A leucine on a surface loop of RNA pyrophosphohydrolase from Rhodobacterales marks one side of the site considered here. Beside it lies a hydrophobic patch rich in methionine, with charged residues around the rim. The binder is a 77-residue minibinder that meets this surface with three helices. All structures and binding effects described here come from computation, and none is a laboratory measurement.

Target sequence: MIRRVGEPPLKSQSYRLRPGVYAILPLKRRVLLTAQTNGALEFQLPGGGVDPGETSLQALYREVREEIGWSIARPRRLGAFRRFVHMPEYDMWAEKLCHVYVATPVRQICDPIEPDHITMVMHPDEAAQMLGNVGDQMFVKQHYGIL

Starting binder: GRKLTAKEKKDERATLNKQLSIYETALNVFKGKVSDTKLSLMLAHIISEMSKKSRKKFKALVKKGRNRVKRMLKALD

Modelled complex:
Amino acid sequence: MIRRVGEPPLKSQSYRLRPGVYAILPLKRRVLLTAQTNGALEFQLPGGGVDPGETSLQALYREVREEIGWSIARPRRLGAFRRFVHMPEYDMWAEKLCHVYVATPVRQICDPIEPDHITMVMHPDEAAQMLGNVGDQMFVKQHYGIL
Amino acid sequence: GRKLTAKEKKDERATLNKQLSIYETALNVFKGKVSDTKLSLMLAHIISEMSKKSRKKFKALVKKGRNRVKRMLKALD
Repeated sequence: MIRRVGEPPLKSQSYRLRPGVYAILPLKRRVLLTAQTNGALEFQLPGGGVDPGETSLQALYREVREEIGWSIARPRRLGAFRRFVHMPEYDMWAEKLCHVYVATPVRQICDPIEPDHITMVMHPDEAAQMLGNVGDQMFVKQHYGIL
Repeated sequence: GRKLTAKEKKDERATLNKQLSIYETALNVFKGKVSDTKLSLMLAHIISEMSKKSRKKFKALVKKGRNRVKRMLKALD
């Protein structure tokens, strides 16, 4: 069973399943992240939803390029978590099934395409505290051995 | 979507106020107003490590996000 993080689902609410892919991107002694402002100010692992017709890896390469403008190599799946969220920008309640990868950032090939995102570089200890959801925090802590 | 109940409006307002607090903390850091809270200190360190170009862009995005949250709060009244 895939671990739930965050608030439990509301009994009266129907949730739409939304699979997504997210990456831990070590860059020397730091980690590449994105900050988004289209809702809360939130620091996030680069990633997003898997579009119809995409494989998980195709989505991962696309989302990292769109959100931070980087190419990546050698993705390896670390695990997954699920979270139940209200997505008011879509007028939707979602069960986000979040598959977390680690990958090697190769180089930044363009500016981020997403207009409300900015590329961030943080120490893993800072990322473990500043990432907006507990699932992202958990995987960063596990990957870097942070208590 | 349906109209929010009074309880749903109260919960949404609390959520939006929390979001606004985070945006305002970041804007205060850009103004040199750093408090001793963990959030303020960490934002100050993160912002200090950014290039001038990235800081300018981040500040603009933070202002835009803060303004949107304020509009959403007003719309709940």

Each mutant is made from, and compared with, the current lead, meaning the best design so far.

## Q19Y

What happens when tyrosine replaces glutamine in the binder's first helix?

Result: Q19Y is predicted to bind far better. Glutamine rests against target A40 alone, while tyrosine covers G39 too. Glycine leaves its backbone exposed, which probably makes a good seat for a flat ring. Elsewhere, binder R68 gains a salt bridge to target D116. This mutant becomes the current lead.

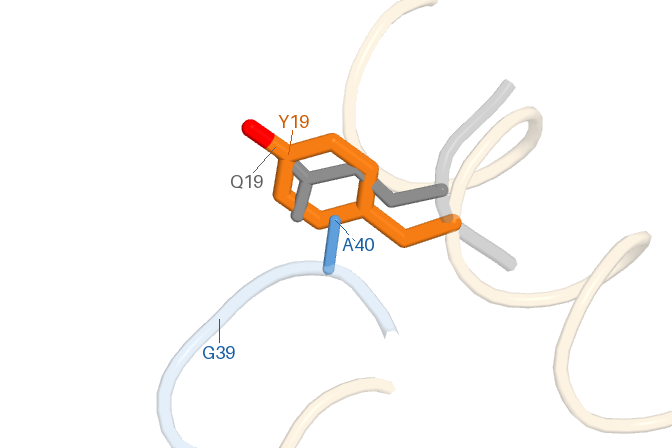
Q19Y beside target G39 and A40, with the old side chain in gray, the new one in orange and target residues in blue. Only one of the repeated predictions is pictured each time, with dashes for its possible hydrogen bonds; only those that persist from model to model count as bonds in the text.

## I46R

Can arginine stand in for isoleucine in the second helix?

Result: I46R is predicted to impair binding severely. Isoleucine lies against target M122 and M130, and with arginine the binder cannot be placed reliably. A likely reason is the cost of burying a charge between methionines. The lead keeps I46.

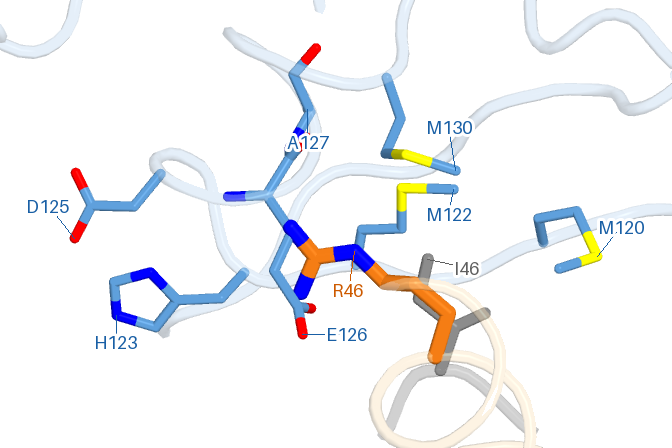
I46R, laid onto the lead's pose, with target M120, M122, E126 and M130.

## R68Y

How does tyrosine fare in place of arginine in the third helix?

Result: R68Y is predicted to bind much worse. Arginine forms a salt bridge with target D116 and a hydrogen bond to the backbone of target T37. Tyrosine gives up both for contact with target G39, and the binder shifts. A neutral ring seems a poor substitute beside an acidic residue.

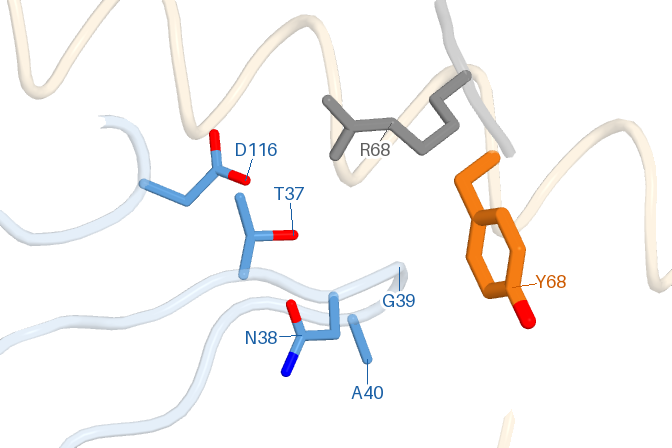
R68Y with the target's T37 to A40 loop segment and D116.

## Y19N

What does asparagine do at binder position 19?

Result: Y19N is predicted to diminish binding sharply. The small amide still meets target A40 but misses G39, and binder R68 loses its bonds to target T37 and D116. This supports the idea that the ring's broad cover of the loop matters.

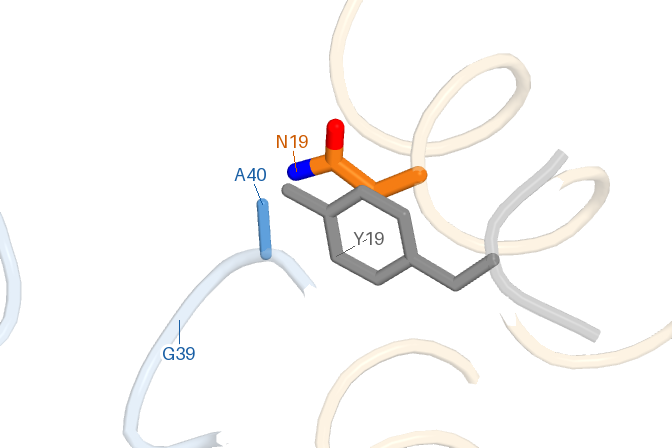
Y19N next to target G39 and A40.

## L61I

Does it matter if a third-helix leucine becomes its isomer?

Result: Yes, L61I is predicted to bind far worse. Isoleucine keeps leucine's contacts with target D116 and I118 and even adds T37, so the contacts do not explain the drop. Branching closer to the backbone may fit this spot less comfortably.

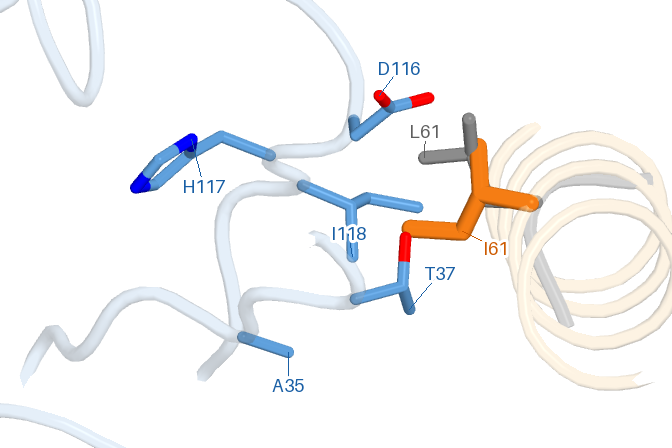
L61I among target A35, T37, D116, H117 and I118.

## K64Y

What if lysine gives way to tyrosine one turn further along?

Result: K64Y is predicted to impair binding greatly. Lysine pairs with target D116, whereas tyrosine finds no lasting partner. Binder R68 also loses its links to target D116 and T37, suggesting that the two basic side chains work as a unit.

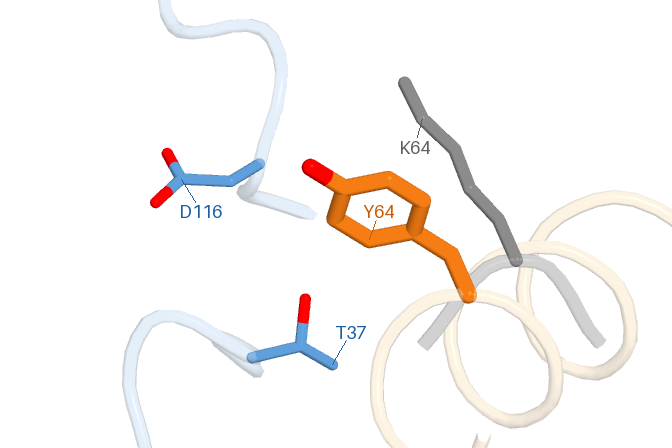
K64Y near target T37 and D116.

## I22V

What comes of trimming a first-helix isoleucine by one carbon?

Result: I22V is predicted to improve binding. Valine touches target L41 just as isoleucine does, but its neighbors adjust. Binder Y23 trades a hydrogen bond to the backbone of target T37 for one to A40, and binder F58 takes over from L43 against target F43. The smaller side chain may let the surfaces settle together better. V22 joins Y19 in the current lead.

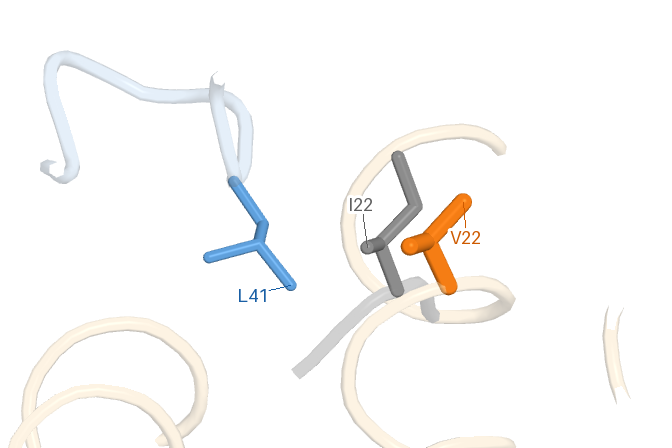
I22V beside target L41.

## H45S

How does serine compare with histidine in the second helix?

Result: H45S is predicted to leave binding about the same. Serine lacks the ring's packing against target E126 but preserves the hydrogen bond to it, so a polar group may be all this position needs. The lead retains H45.

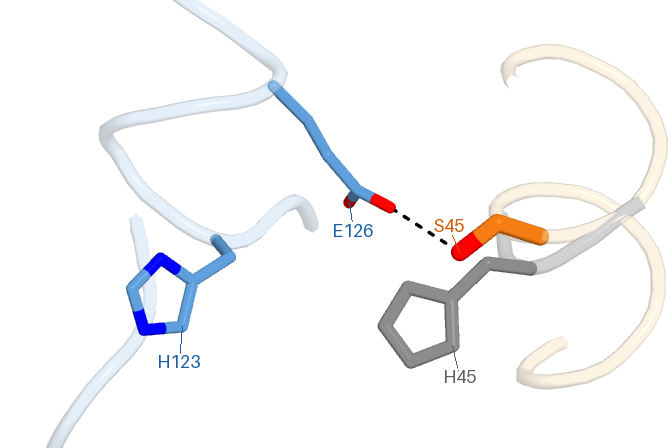
H45S with target H123 and E126.

## F58Y

What does an added hydroxyl do to the third helix's phenylalanine?

Result: F58Y is predicted to diminish binding drastically. Phenylalanine nestles among target L41, F43 and M120. With tyrosine, the binder adopts a different pose in which this residue has no consistent contact. The hydrophobic pocket probably offers the hydroxyl neither room nor a partner.

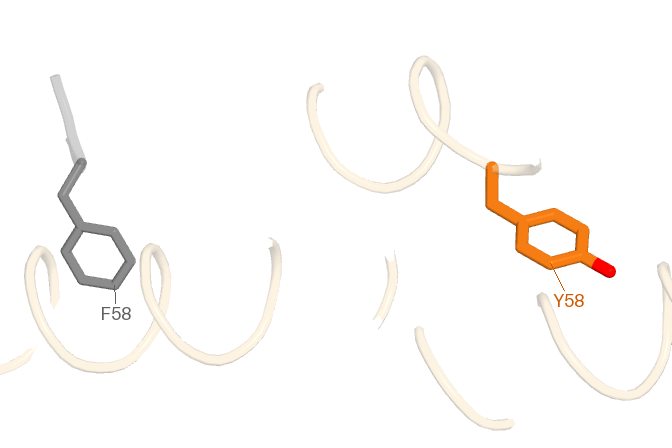
F58Y, with the old binder laid onto the new pose and no target residue close enough to draw.

## M72K

What if methionine becomes lysine near the binder's C-terminus?

Result: M72K is predicted to boost binding. Neither side chain touches the target steadily, so direct contacts give no explanation. Elsewhere, binder Y23, L43 and I46 regain contact with target T37, F43 and M130 respectively, while some packing against target E126 and A35 fades. Lysine may suit an exposed helix position, or complement the target's acidic residues from a distance. K72 is carried forward in the current lead.

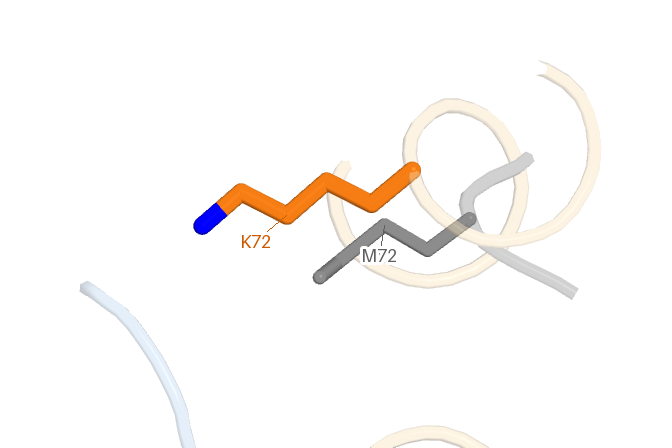
M72K, with no target residue near enough to be shown.

## V22S

Can binder position 22 take a small polar residue?

Result: V22S is predicted to bind worse. Valine sits against target L41, which serine only grazes. Taken with I22V, this suggests that the position favors a compact side chain with enough hydrophobic surface to meet the leucine.

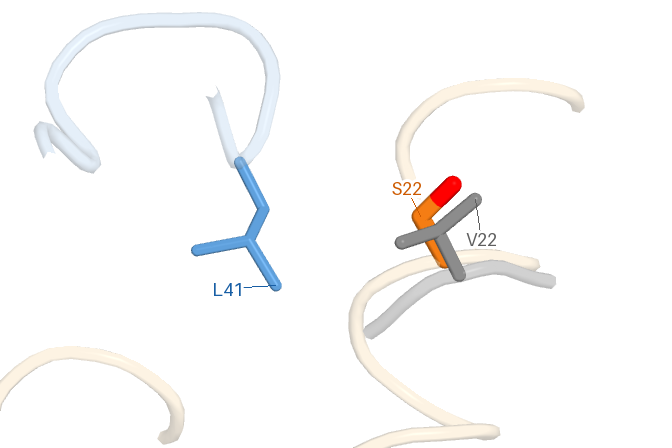
V22S next to target L41.

## E49D

Does the length of the acid at the end of the second helix matter?

Result: E49D is predicted to bind about equally well. Aspartate loses glutamate's packing against target R30 but keeps the salt bridge, so charge appears to count for more than reach. E49 stays in the lead.

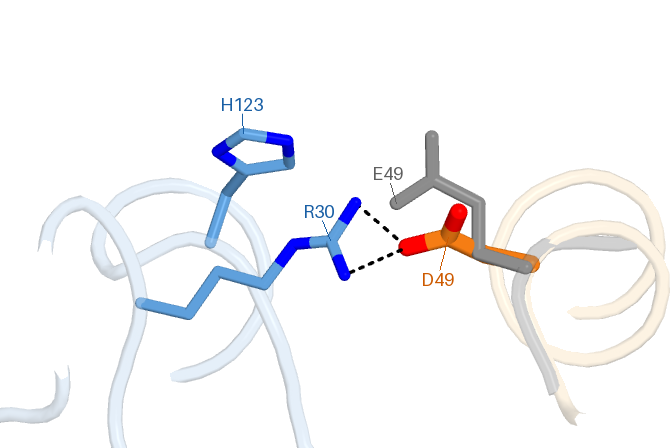
E49D with target R30 and H123.

## Y19F

What happens when binder Y19 loses its hydroxyl?

Result: Y19F is predicted to impair binding. Phenylalanine still covers target G39 and A40, so the ring's own contacts do not account for the difference. The hydroxyl may help indirectly: without it, binder Y23 loses its hydrogen bond to target T37, and the second helix rearranges its packing.

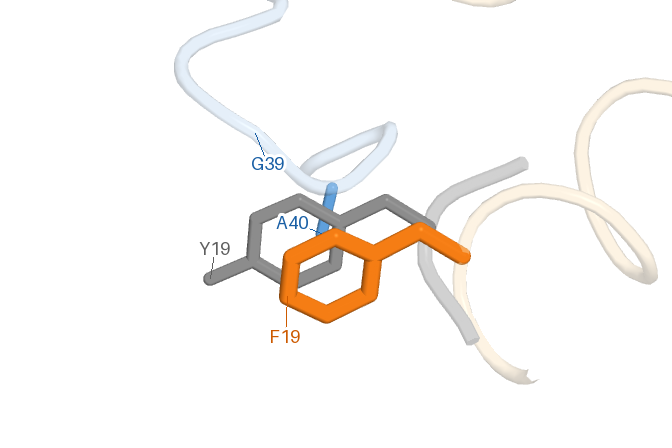
Y19F beside target G39 and A40.

## Y19T

And how does threonine do at the same position?

Result: Y19T is predicted to bind much worse. Like glutamine and asparagine, threonine reaches target A40 but not G39. All three fall far behind tyrosine, while phenylalanine gives up less, which points to the aromatic ring as the main asset here.

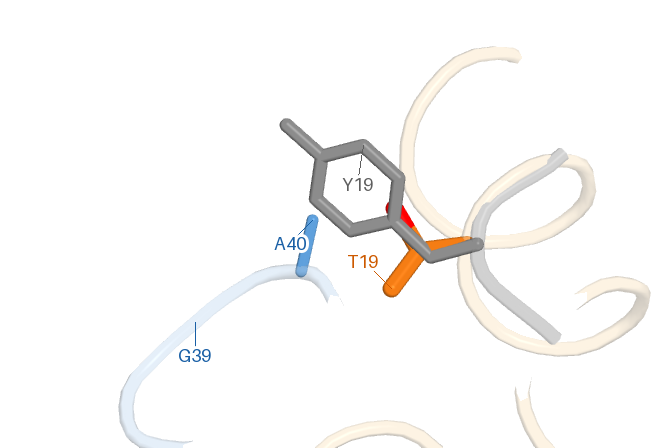
Y19T with target G39 and A40.

## G65S

What if a glycine in the third helix gains a side chain?

Result: G65S is predicted to diminish binding greatly. Glycine only brushes target T37, and serine forms a hydrogen bond to that residue's backbone. However, binder L61 loses its backbone hydrogen bond to the same threonine, and binder L39 and L43 come away from target M130. Even a small side chain may act as a wedge here.

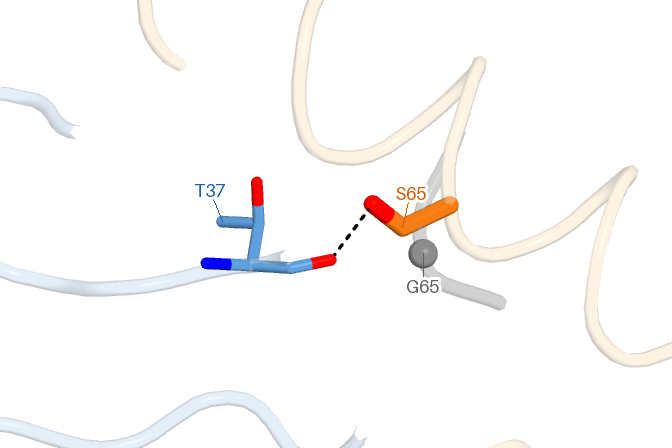
G65S next to target T37.

## L39W

How does tryptophan compare with leucine early in the second helix?

Result: With L39W, predicted binding is essentially unchanged. Both side chains lean on target M130, and the larger ring gains no new partner. The position seems to tolerate bulk without rewarding it, and the lead keeps L39.

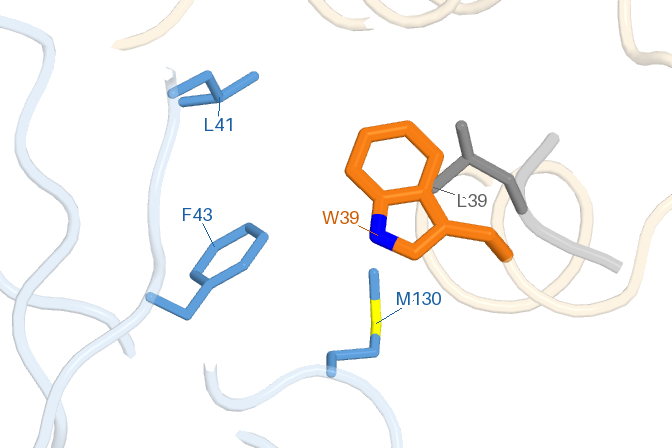
L39W with target L41, F43 and M130.

## K38N

Can asparagine replace the neighboring lysine on the binder?

Result: K38N is predicted to make little difference to binding. Either side chain forms a hydrogen bond with target Q129, a neutral partner that presumably has no need of a positive charge. The lead is unchanged.

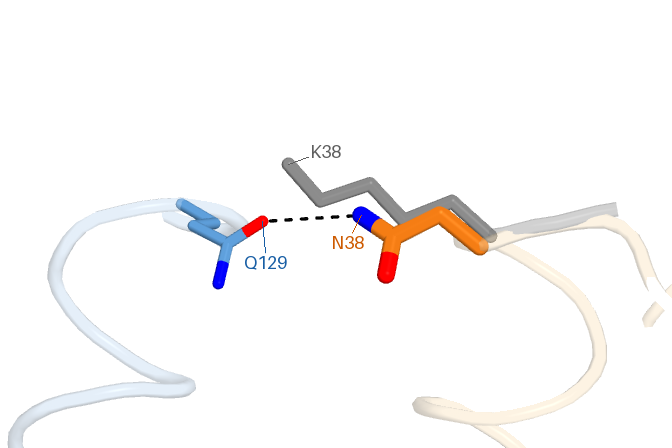
Binder K38N beside target Q129.

## A26W

What happens when a first-helix alanine grows into tryptophan?

Result: A26W is predicted to bind worse. Alanine hardly reaches target L41, while tryptophan presses against target L41, F43 and M130. In exchange, binder V22 loses contact with target L41, and binder Y23 and K38 lose hydrogen bonds to target T37 and Q129 respectively. The ring apparently displaces more useful contacts than it adds.

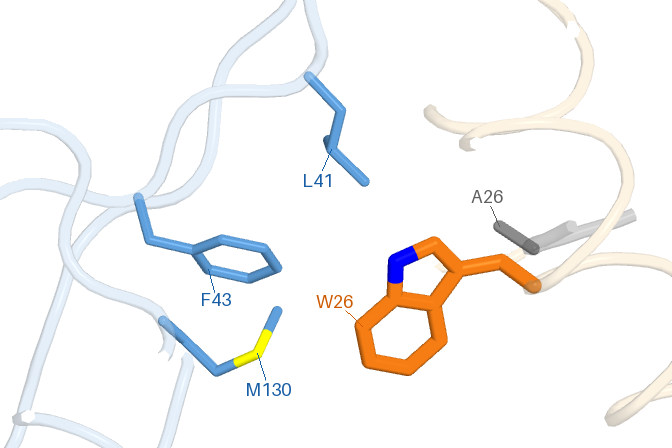
A26W among target L41, F43 and M130.

## The best design

The best design overall is Q19Y+I22V+M72K. It is predicted to bind far better than the start, and its interface is modelled with confidence.

Final binder: GRKLTAKEKKDERATLNKYLSVYETALNVFKGKVSDTKLSLMLAHIISEMSKKSRKKFKALVKKGRNRVKRKLKALD

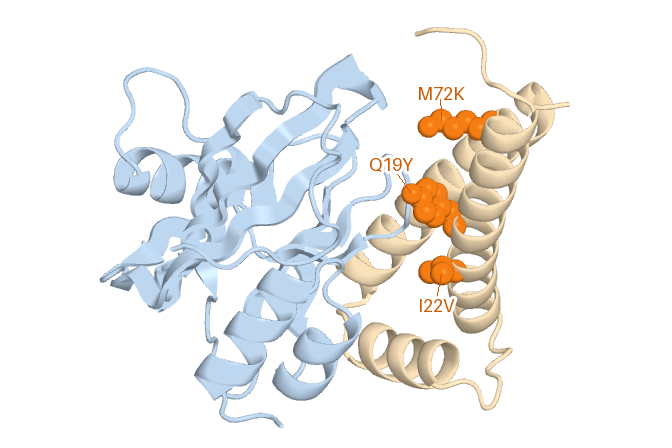
The whole final complex, with the target in pale blue, the binder in pale orange and the side chains that differ from the start as orange spheres.

## What this target wants

Along the target's T37 to L41 loop, the predictions favor tyrosine at binder position 19 to cover G39 and A40, and a compact hydrophobic residue, valine, at position 22 against L41. Binder Y23, never varied here, forms hydrogen bonds along the loop's backbone.

Over the hydrophobic patch, they favor nonpolar side chains of the right shape: binder F58 among target L41, F43, I118 and M120, binder I46 against target M122 and M130, and binder L61 against target I118. Binder L39, M42 and L43 complete the cover of target M130.

At the rim, they favor positive charges at binder positions 64 and 68, both paired with target D116. Other rim positions look more forgiving: either acid serves at 49 opposite target R30, and smaller hydrogen-bonding residues suffice at 38 and 45. Away from the interface, lysine is preferred to methionine at 72.

The changes to avoid, going by the predictions, are putting a charge or hydroxyl into the hydrophobic patch, replacing the partners of target D116 with rings, swapping leucine for isoleucine at 61, and adding bulk at binder G65 or A26. An extra contact can cost more than it brings when it disturbs those already in place.